Side-chain swaps in a minibinder against a RusA-like resolvase

The binder covers a patch of a RusA-like resolvase made of three parts: a strand and proline-rich loop near the N terminus, one face of a helix, and a short stretch near the C terminus. The patch mixes nonpolar side chains with charged groups and exposed backbone. The binder is a helical protein of 89 residues that meets it mainly through its first and fourth helices.

Target sequence: MTATIVLPYARPPLTPNQRPDRHTKARLTREIRHTAHLLAKSAKLAPLGESAIVATCTWFVPDRRKRDVGSLTLTAKAAIDGLVDAGILAADDWTVVTEERYRIRLDPQHPRIELTLEETP

Starting binder sequence: NEEEKRSLVRFWLGNAFGVPPDKADELFEMIKDKSGKEIAIIYKKWLKKNGLEKSNKILQKRLLKVFIVLLTGEYDEEIDAFVNKVMNQ

Backbone model:
């Protein structure tokens, strides 16, 4: 079973390298978390319950400029928390989210960020 | 509340298309009290007026979905069909 959410961002809004102040980081985290919550509810994604999953965050980029996959970590974490808020995931600990993957792929036409959840057998 | 919703609309338009806050606020005021179908029509015209008609079609549609959910609280099959119809033209 696989579910995919497209986040409304062309690039990660919150990255480790930005080093925002505490209040800015908290605000961006809340906004990403709330966005993922809204998207999960609107898509009427089926709850995955206690199933263990692998979460993959893919940044589709328009060109081959150098970028770090680690840029996705804080955005993905906030989005996963939003899926817990929406009841899609029972929790965000390792018994449910067993692995987090970060990858970059080329897509000149549609730069975007996707979060994909795959159930593990 | 309305201030939180305005903040989210700014956040989404900025991160999707680089839209400055004052332009995002203009859209917000036009759609904040509208039905989902009205939001779709207003948003598509706004995209054209602001030079975004040819922009990332996936993000265009994604933004419309979050606007409708945020502002109306509802997103059913009828609205989804209407959104697809409006945005795929």

Nothing is measured in a lab: all structures are predicted, and each effect is judged by how the modelled interface scores. Each mutant is made from the current lead, initially the starting binder, and compared with it. All swaps are in the binder.

1. The first mutant swaps L to M at position 59, in helix 4, where leucine lies against target residues P8, Y9, A10 and R112. It scores below the current lead and is set aside. Methionine keeps the other partners but loses A10, which suggests that a flexible, unbranched chain fills this spot less well than leucine.

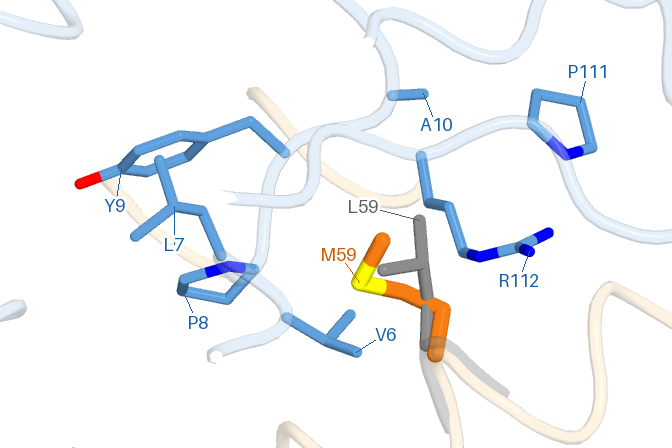
The L to M swap at position 59, with the old side chain in gray, the new one in orange and target residues, including P8, Y9, A10 and R112, in blue. Throughout, dashed lines are the polar contacts of just the one model drawn; the discussion ignores those that don't recur across predictions.

2. One turn along helix 4, the swap is L to V at position 63, whose leucine rests on the ring of target P8. The modelled interface deteriorates sharply, and L63 stays. The binder can no longer be placed reliably, so there are no new contacts to read. Valine may be too short to reach the proline, and it is also less favorable in a helix.

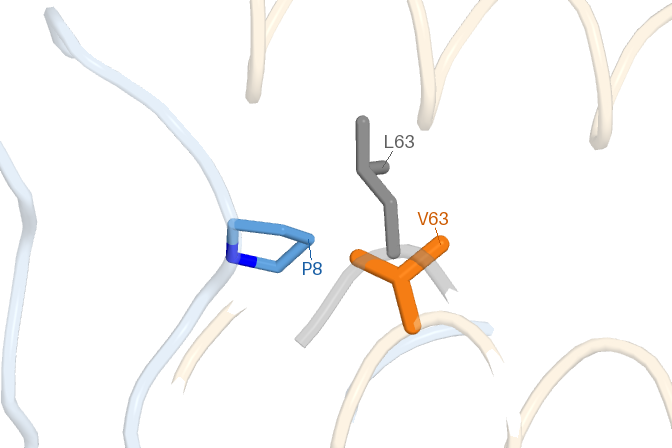
The L to V swap at position 63, beside target P8.

3. L to V at position 59 shortens the side chain that touches target P8, Y9, A10 and R112. This mutant scores far below the current lead and is dropped. Valine reaches only P8. Binder W12 and R62 both lose their packing on that proline, and R62 also loses its hydrogen bond to the backbone of target V6. A poor fit here seems to unsettle contacts from both helices.

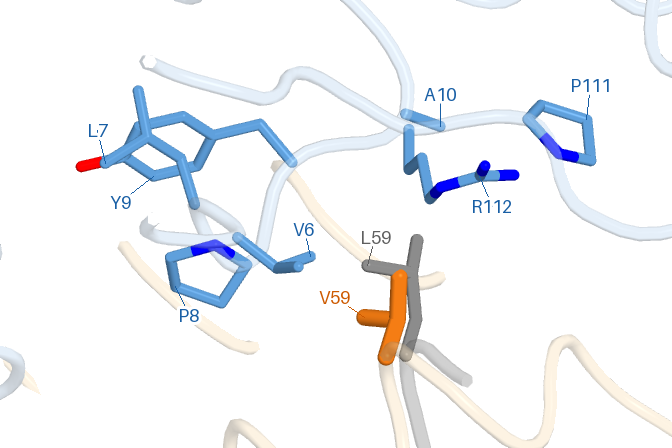
The L to V swap at position 59, with target V6 through A10, P111 and R112.

4. Farther along helix 4, L to I at position 70 changes the branching of a side chain that meets target L38. The modelled interface deteriorates greatly, so leucine is kept. Isoleucine still touches L38, but binder V69 no longer does, and binder L8 parts from target E31 and H34. Moving the branch closer to the backbone may shift how the binder sits along the target helix.

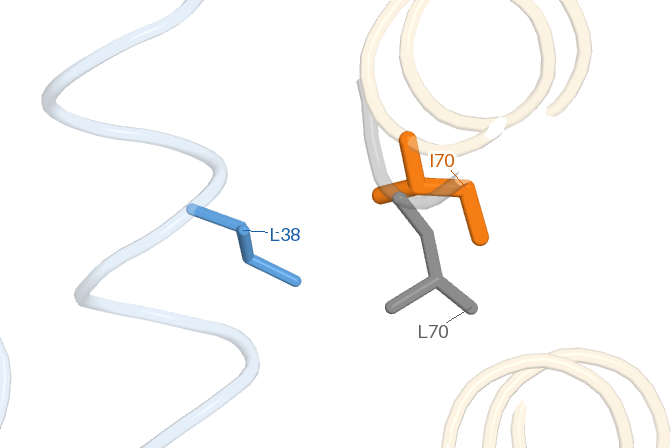
The L to I swap at position 70, next to target L38.

5. In helix 1, S to Q at position 7 replaces a serine that forms a hydrogen bond with target E31. The mutant scores about level with the current lead, which stays in place. Glutamine only grazes E31, so the hydrogen bond probably contributes little, as is common for polar contacts that water can replace.

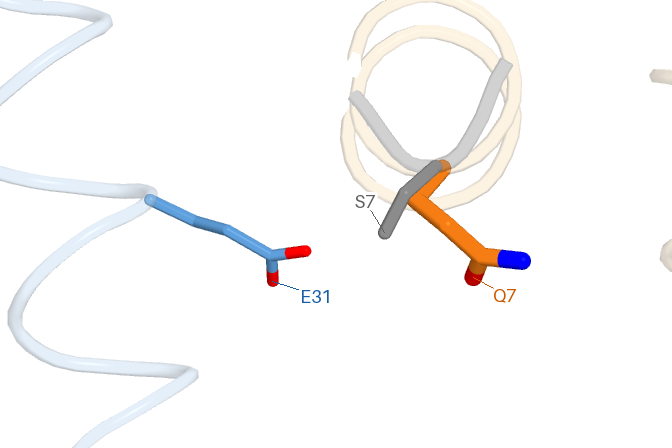
The S to Q swap at position 7, with target E31.

6. I to D at position 58 puts an acid in helix 4, where isoleucine leans on target H110 and R112. The result is far below the current lead, and the swap is discarded. Aspartate leaves both partners and merely brushes target V6. Binder V66 gains target L38, but binder L59 loses target A10, and binder R62 loses both target P8 and its hydrogen bond to V6. Despite the positive charge on R112, this spot appears to favor nonpolar packing over a short acid.

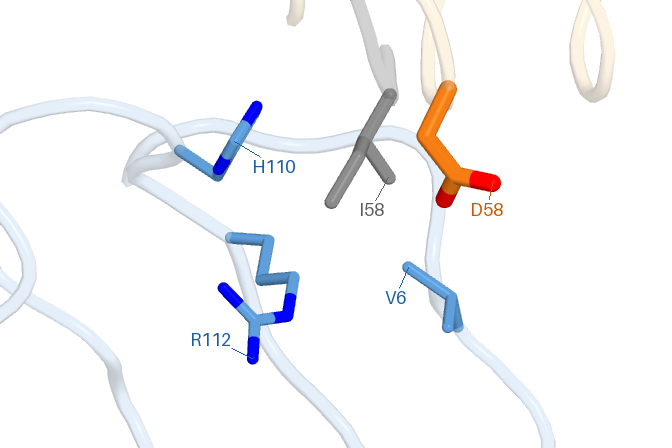
The I to D swap at position 58, with target V6, H110 and R112.

7. L to P at position 59 exchanges the leucine against target P8, Y9, A10 and R112 for a cyclic residue. A large deterioration follows, and the current lead stands. The prediction gives no dependable arrangement of the two chains. Proline lacks both leucine's reach and a backbone amide hydrogen, so it probably removes packing and strains helix 4 as well.

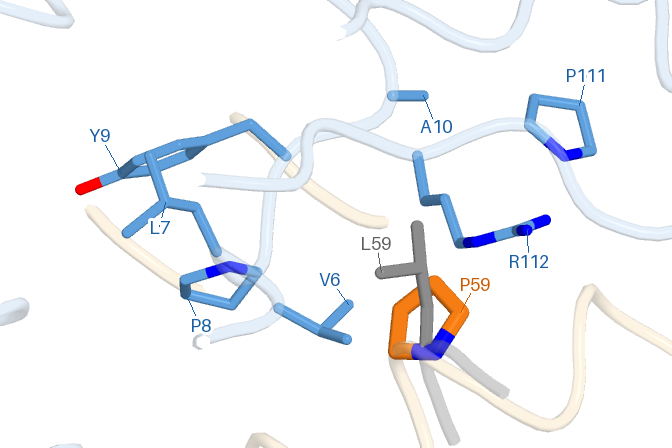
The L to P swap at position 59, with target residues including P8, Y9, A10 and R112.

8. With L to D at position 59, a negative charge takes the place of the leucine that contacts target P8, Y9, A10 and R112. The mutant scores far below the current lead and is not kept. Its position on the target is uncertain. Aspartate branches at the same carbon as leucine, but burying its charge against a largely nonpolar loop is likely to be costly, even with an arginine nearby.

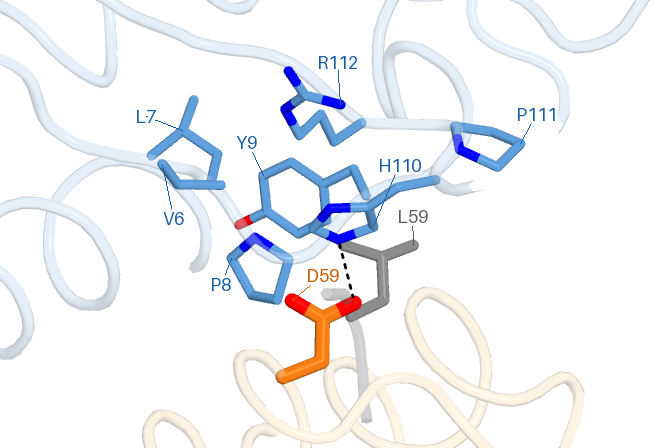
The L to D swap at position 59, with target V6 through Y9 and H110 through R112.

9. The swap N to L at position 15 falls in helix 1, where asparagine touches target Y9 and P13 and shares a backbone-to-backbone hydrogen bond with target A10. The modelled interface deteriorates markedly, and asparagine remains. Leucine preserves all of these interactions and adds packing on target R11, so the contacts do not explain the loss.

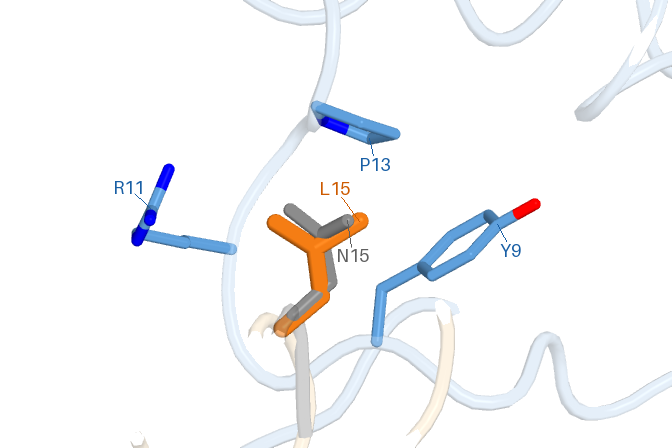
The N to L swap at position 15, with target Y9, R11 and P13.

10. N to I at position 15 replaces the same asparagine, with its side chain on target Y9 and P13 and its backbone paired with target A10. This mutant falls far below the current lead and is left behind. No trustworthy placement of the binder emerges. One possibility is that a branch right beside the backbone hinders the close approach to the target loop.

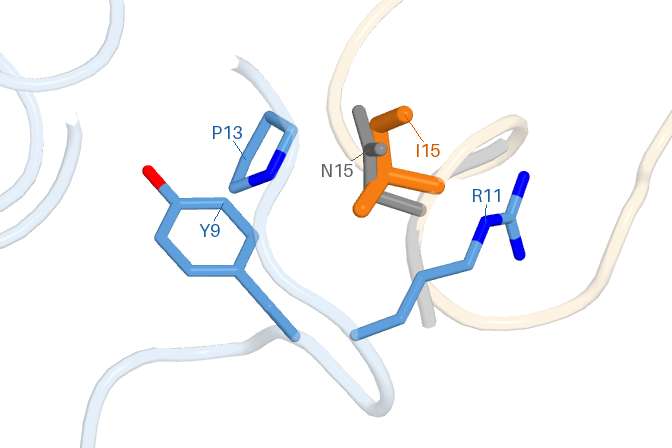
The N to I swap at position 15, near target Y9, R11 and P13.

11. N to M at position 15 sets an unbranched side chain where asparagine meets target Y9 and P13 and, through its backbone, A10. The modelled interface scores much as before, and the current lead keeps N15. Methionine retains those interactions and adds target R11, just as leucine does. Since their partners match, the difference may lie in shape, with flexible methionine adapting to a space that suits branched aliphatic groups poorly.

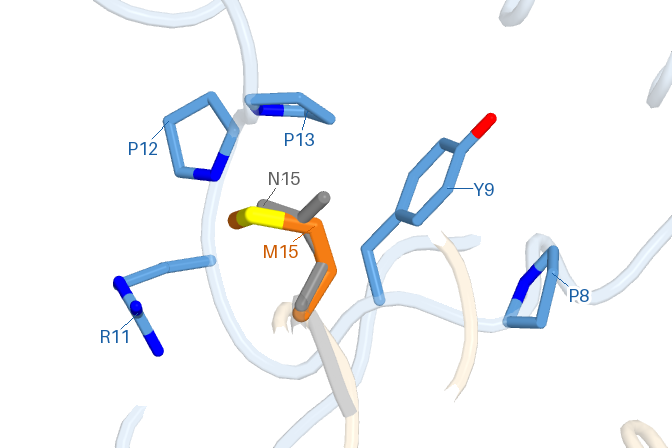
The N to M swap at position 15, with target P8, Y9, R11, P12 and P13.

12. L to K at position 59 brings a long, basic side chain to leucine's place among target P8, Y9, A10 and R112. The modelled interface deteriorates severely, so L59 is retained. The binder has no well-defined position in this prediction. Lysine's charge would plausibly be either buried against the loop or repelled by target R112.

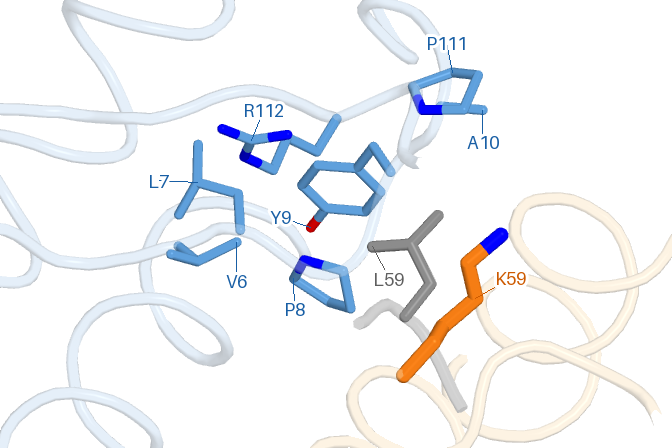
The L to K swap at position 59, with target residues including P8, Y9, A10 and R112.

13. I to W at position 58 enlarges the side chain that lies on target H110 and R112. The mutant scores far below the current lead and goes no further. Tryptophan holds both partners and adds target V6, but the contacts of helix 1 change. Binder W12 trades target L38 for Y9. Binder N15 loses target P13 and its backbone pairing with A10, and its side chain instead forms hydrogen bonds to the backbone of target A10 and R11. The bulky ring may push the binder into a less favorable seating.

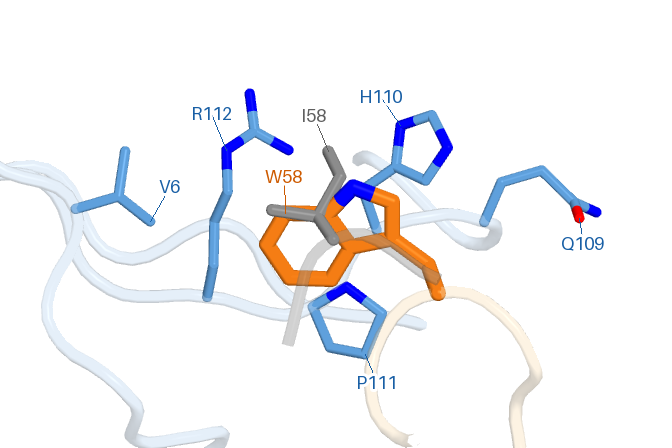
The I to W swap at position 58, with target V6 and Q109 through R112.

14. K to D at position 65 reverses the charge of a helix 4 residue that only skims target S42. The mutant scores above the current lead and takes its place. Aspartate now sits against S42, while binder R62 gives up its hydrogen bond to target V6 and its packing on target L39. The closer contact may help, and an acid may suit a region that carries target K41 and K44, although D65 forms no salt bridge in the model.

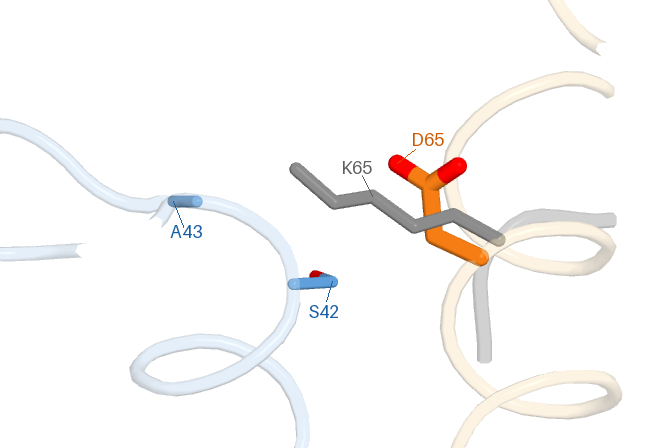
The K to D swap at position 65, with target S42 and A43.

15. On the current lead, now carrying D65, E to D at position 77 shortens a helix 5 acid that is just within reach of target K44. There is no appreciable change in how the interface scores, and the swap is not adopted. Aspartate does form a salt bridge with K44. Such a pair at the rim of an interface may gain little over keeping both charges in water.

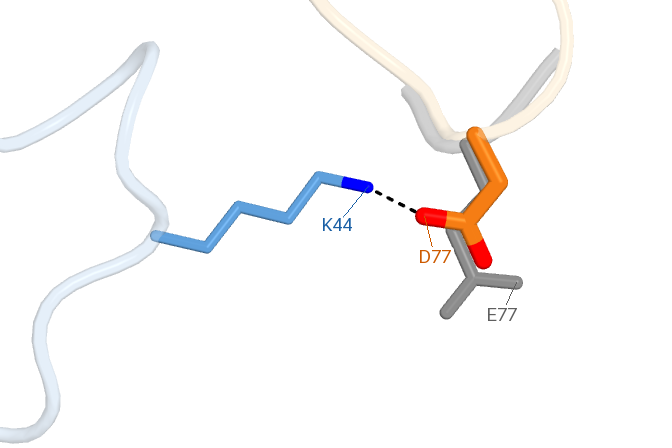
The E to D swap at position 77, beside target K44.

16. W to T at position 12 removes a large helix 1 ring that covers target P8, T35 and L38 and forms a hydrogen bond with T35. The modelled interface improves, and this mutant becomes the current lead. Threonine makes only faint contact with P8 and T35. Elsewhere, binder L59 gains packing on target R112 and binder R62 on target L39, contacts also seen in the starting binder. The smaller residue may give helix 4 room to settle against the target.

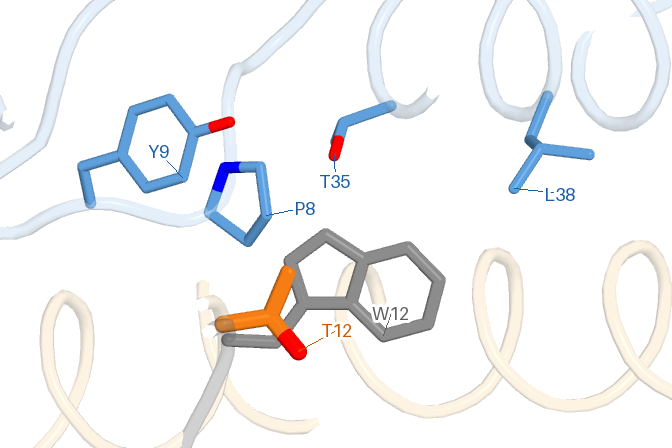
The W to T swap at position 12, with target P8, Y9, T35 and L38.

The highest-ranked design in the series combines K to D at position 65 with W to T at position 12. It scores far above the starting binder, and its interface is predicted with confidence.

Final binder sequence: NEEEKRSLVRFTLGNAFGVPPDKADELFEMIKDKSGKEIAIIYKKWLKKNGLEKSNKILQKRLLDVFIVLLTGEYDEEIDAFVNKVMNQ

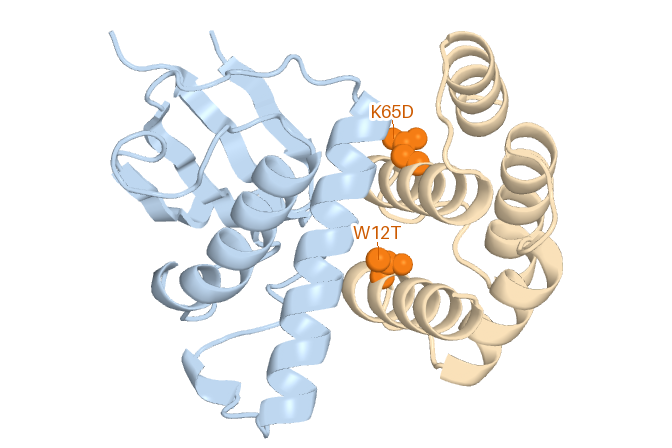
The whole final complex, with the target in pale blue, the binder in pale orange and the changed side chains, T12 and D65, as orange spheres.

The predictions favor a binder whose helix 4 presents closely fitted aliphatic side chains: I58 on target H110 and R112, L59 on target P8 through A10 and R112, L63 on target P8, and L70 on target L38. Every replacement tried at these positions scores lower, even conservative ones. Swaps to avoid are valine, proline, a charged residue or, less severely, methionine at 59, aspartate or tryptophan at 58, valine at 63 and isoleucine at 70. Binder L8, F11, N56, R62, V66, V69, G73 and Y75 also contact the target in the final model, but their preferences are untested.

In helix 1, the predictions favor asparagine or methionine over leucine or isoleucine at position 15, where the backbone pairs with target A10. Position 12 does better with small threonine than with tryptophan, at least alongside binder D65, and aspartate at 65 is itself preferred to lysine beside target S42. Losing the hydrogen bond at position 7 or adding a salt bridge at 77 makes little difference. Predicted binding to this surface appears to depend more on side chains of fitting size and shape than on added contacts.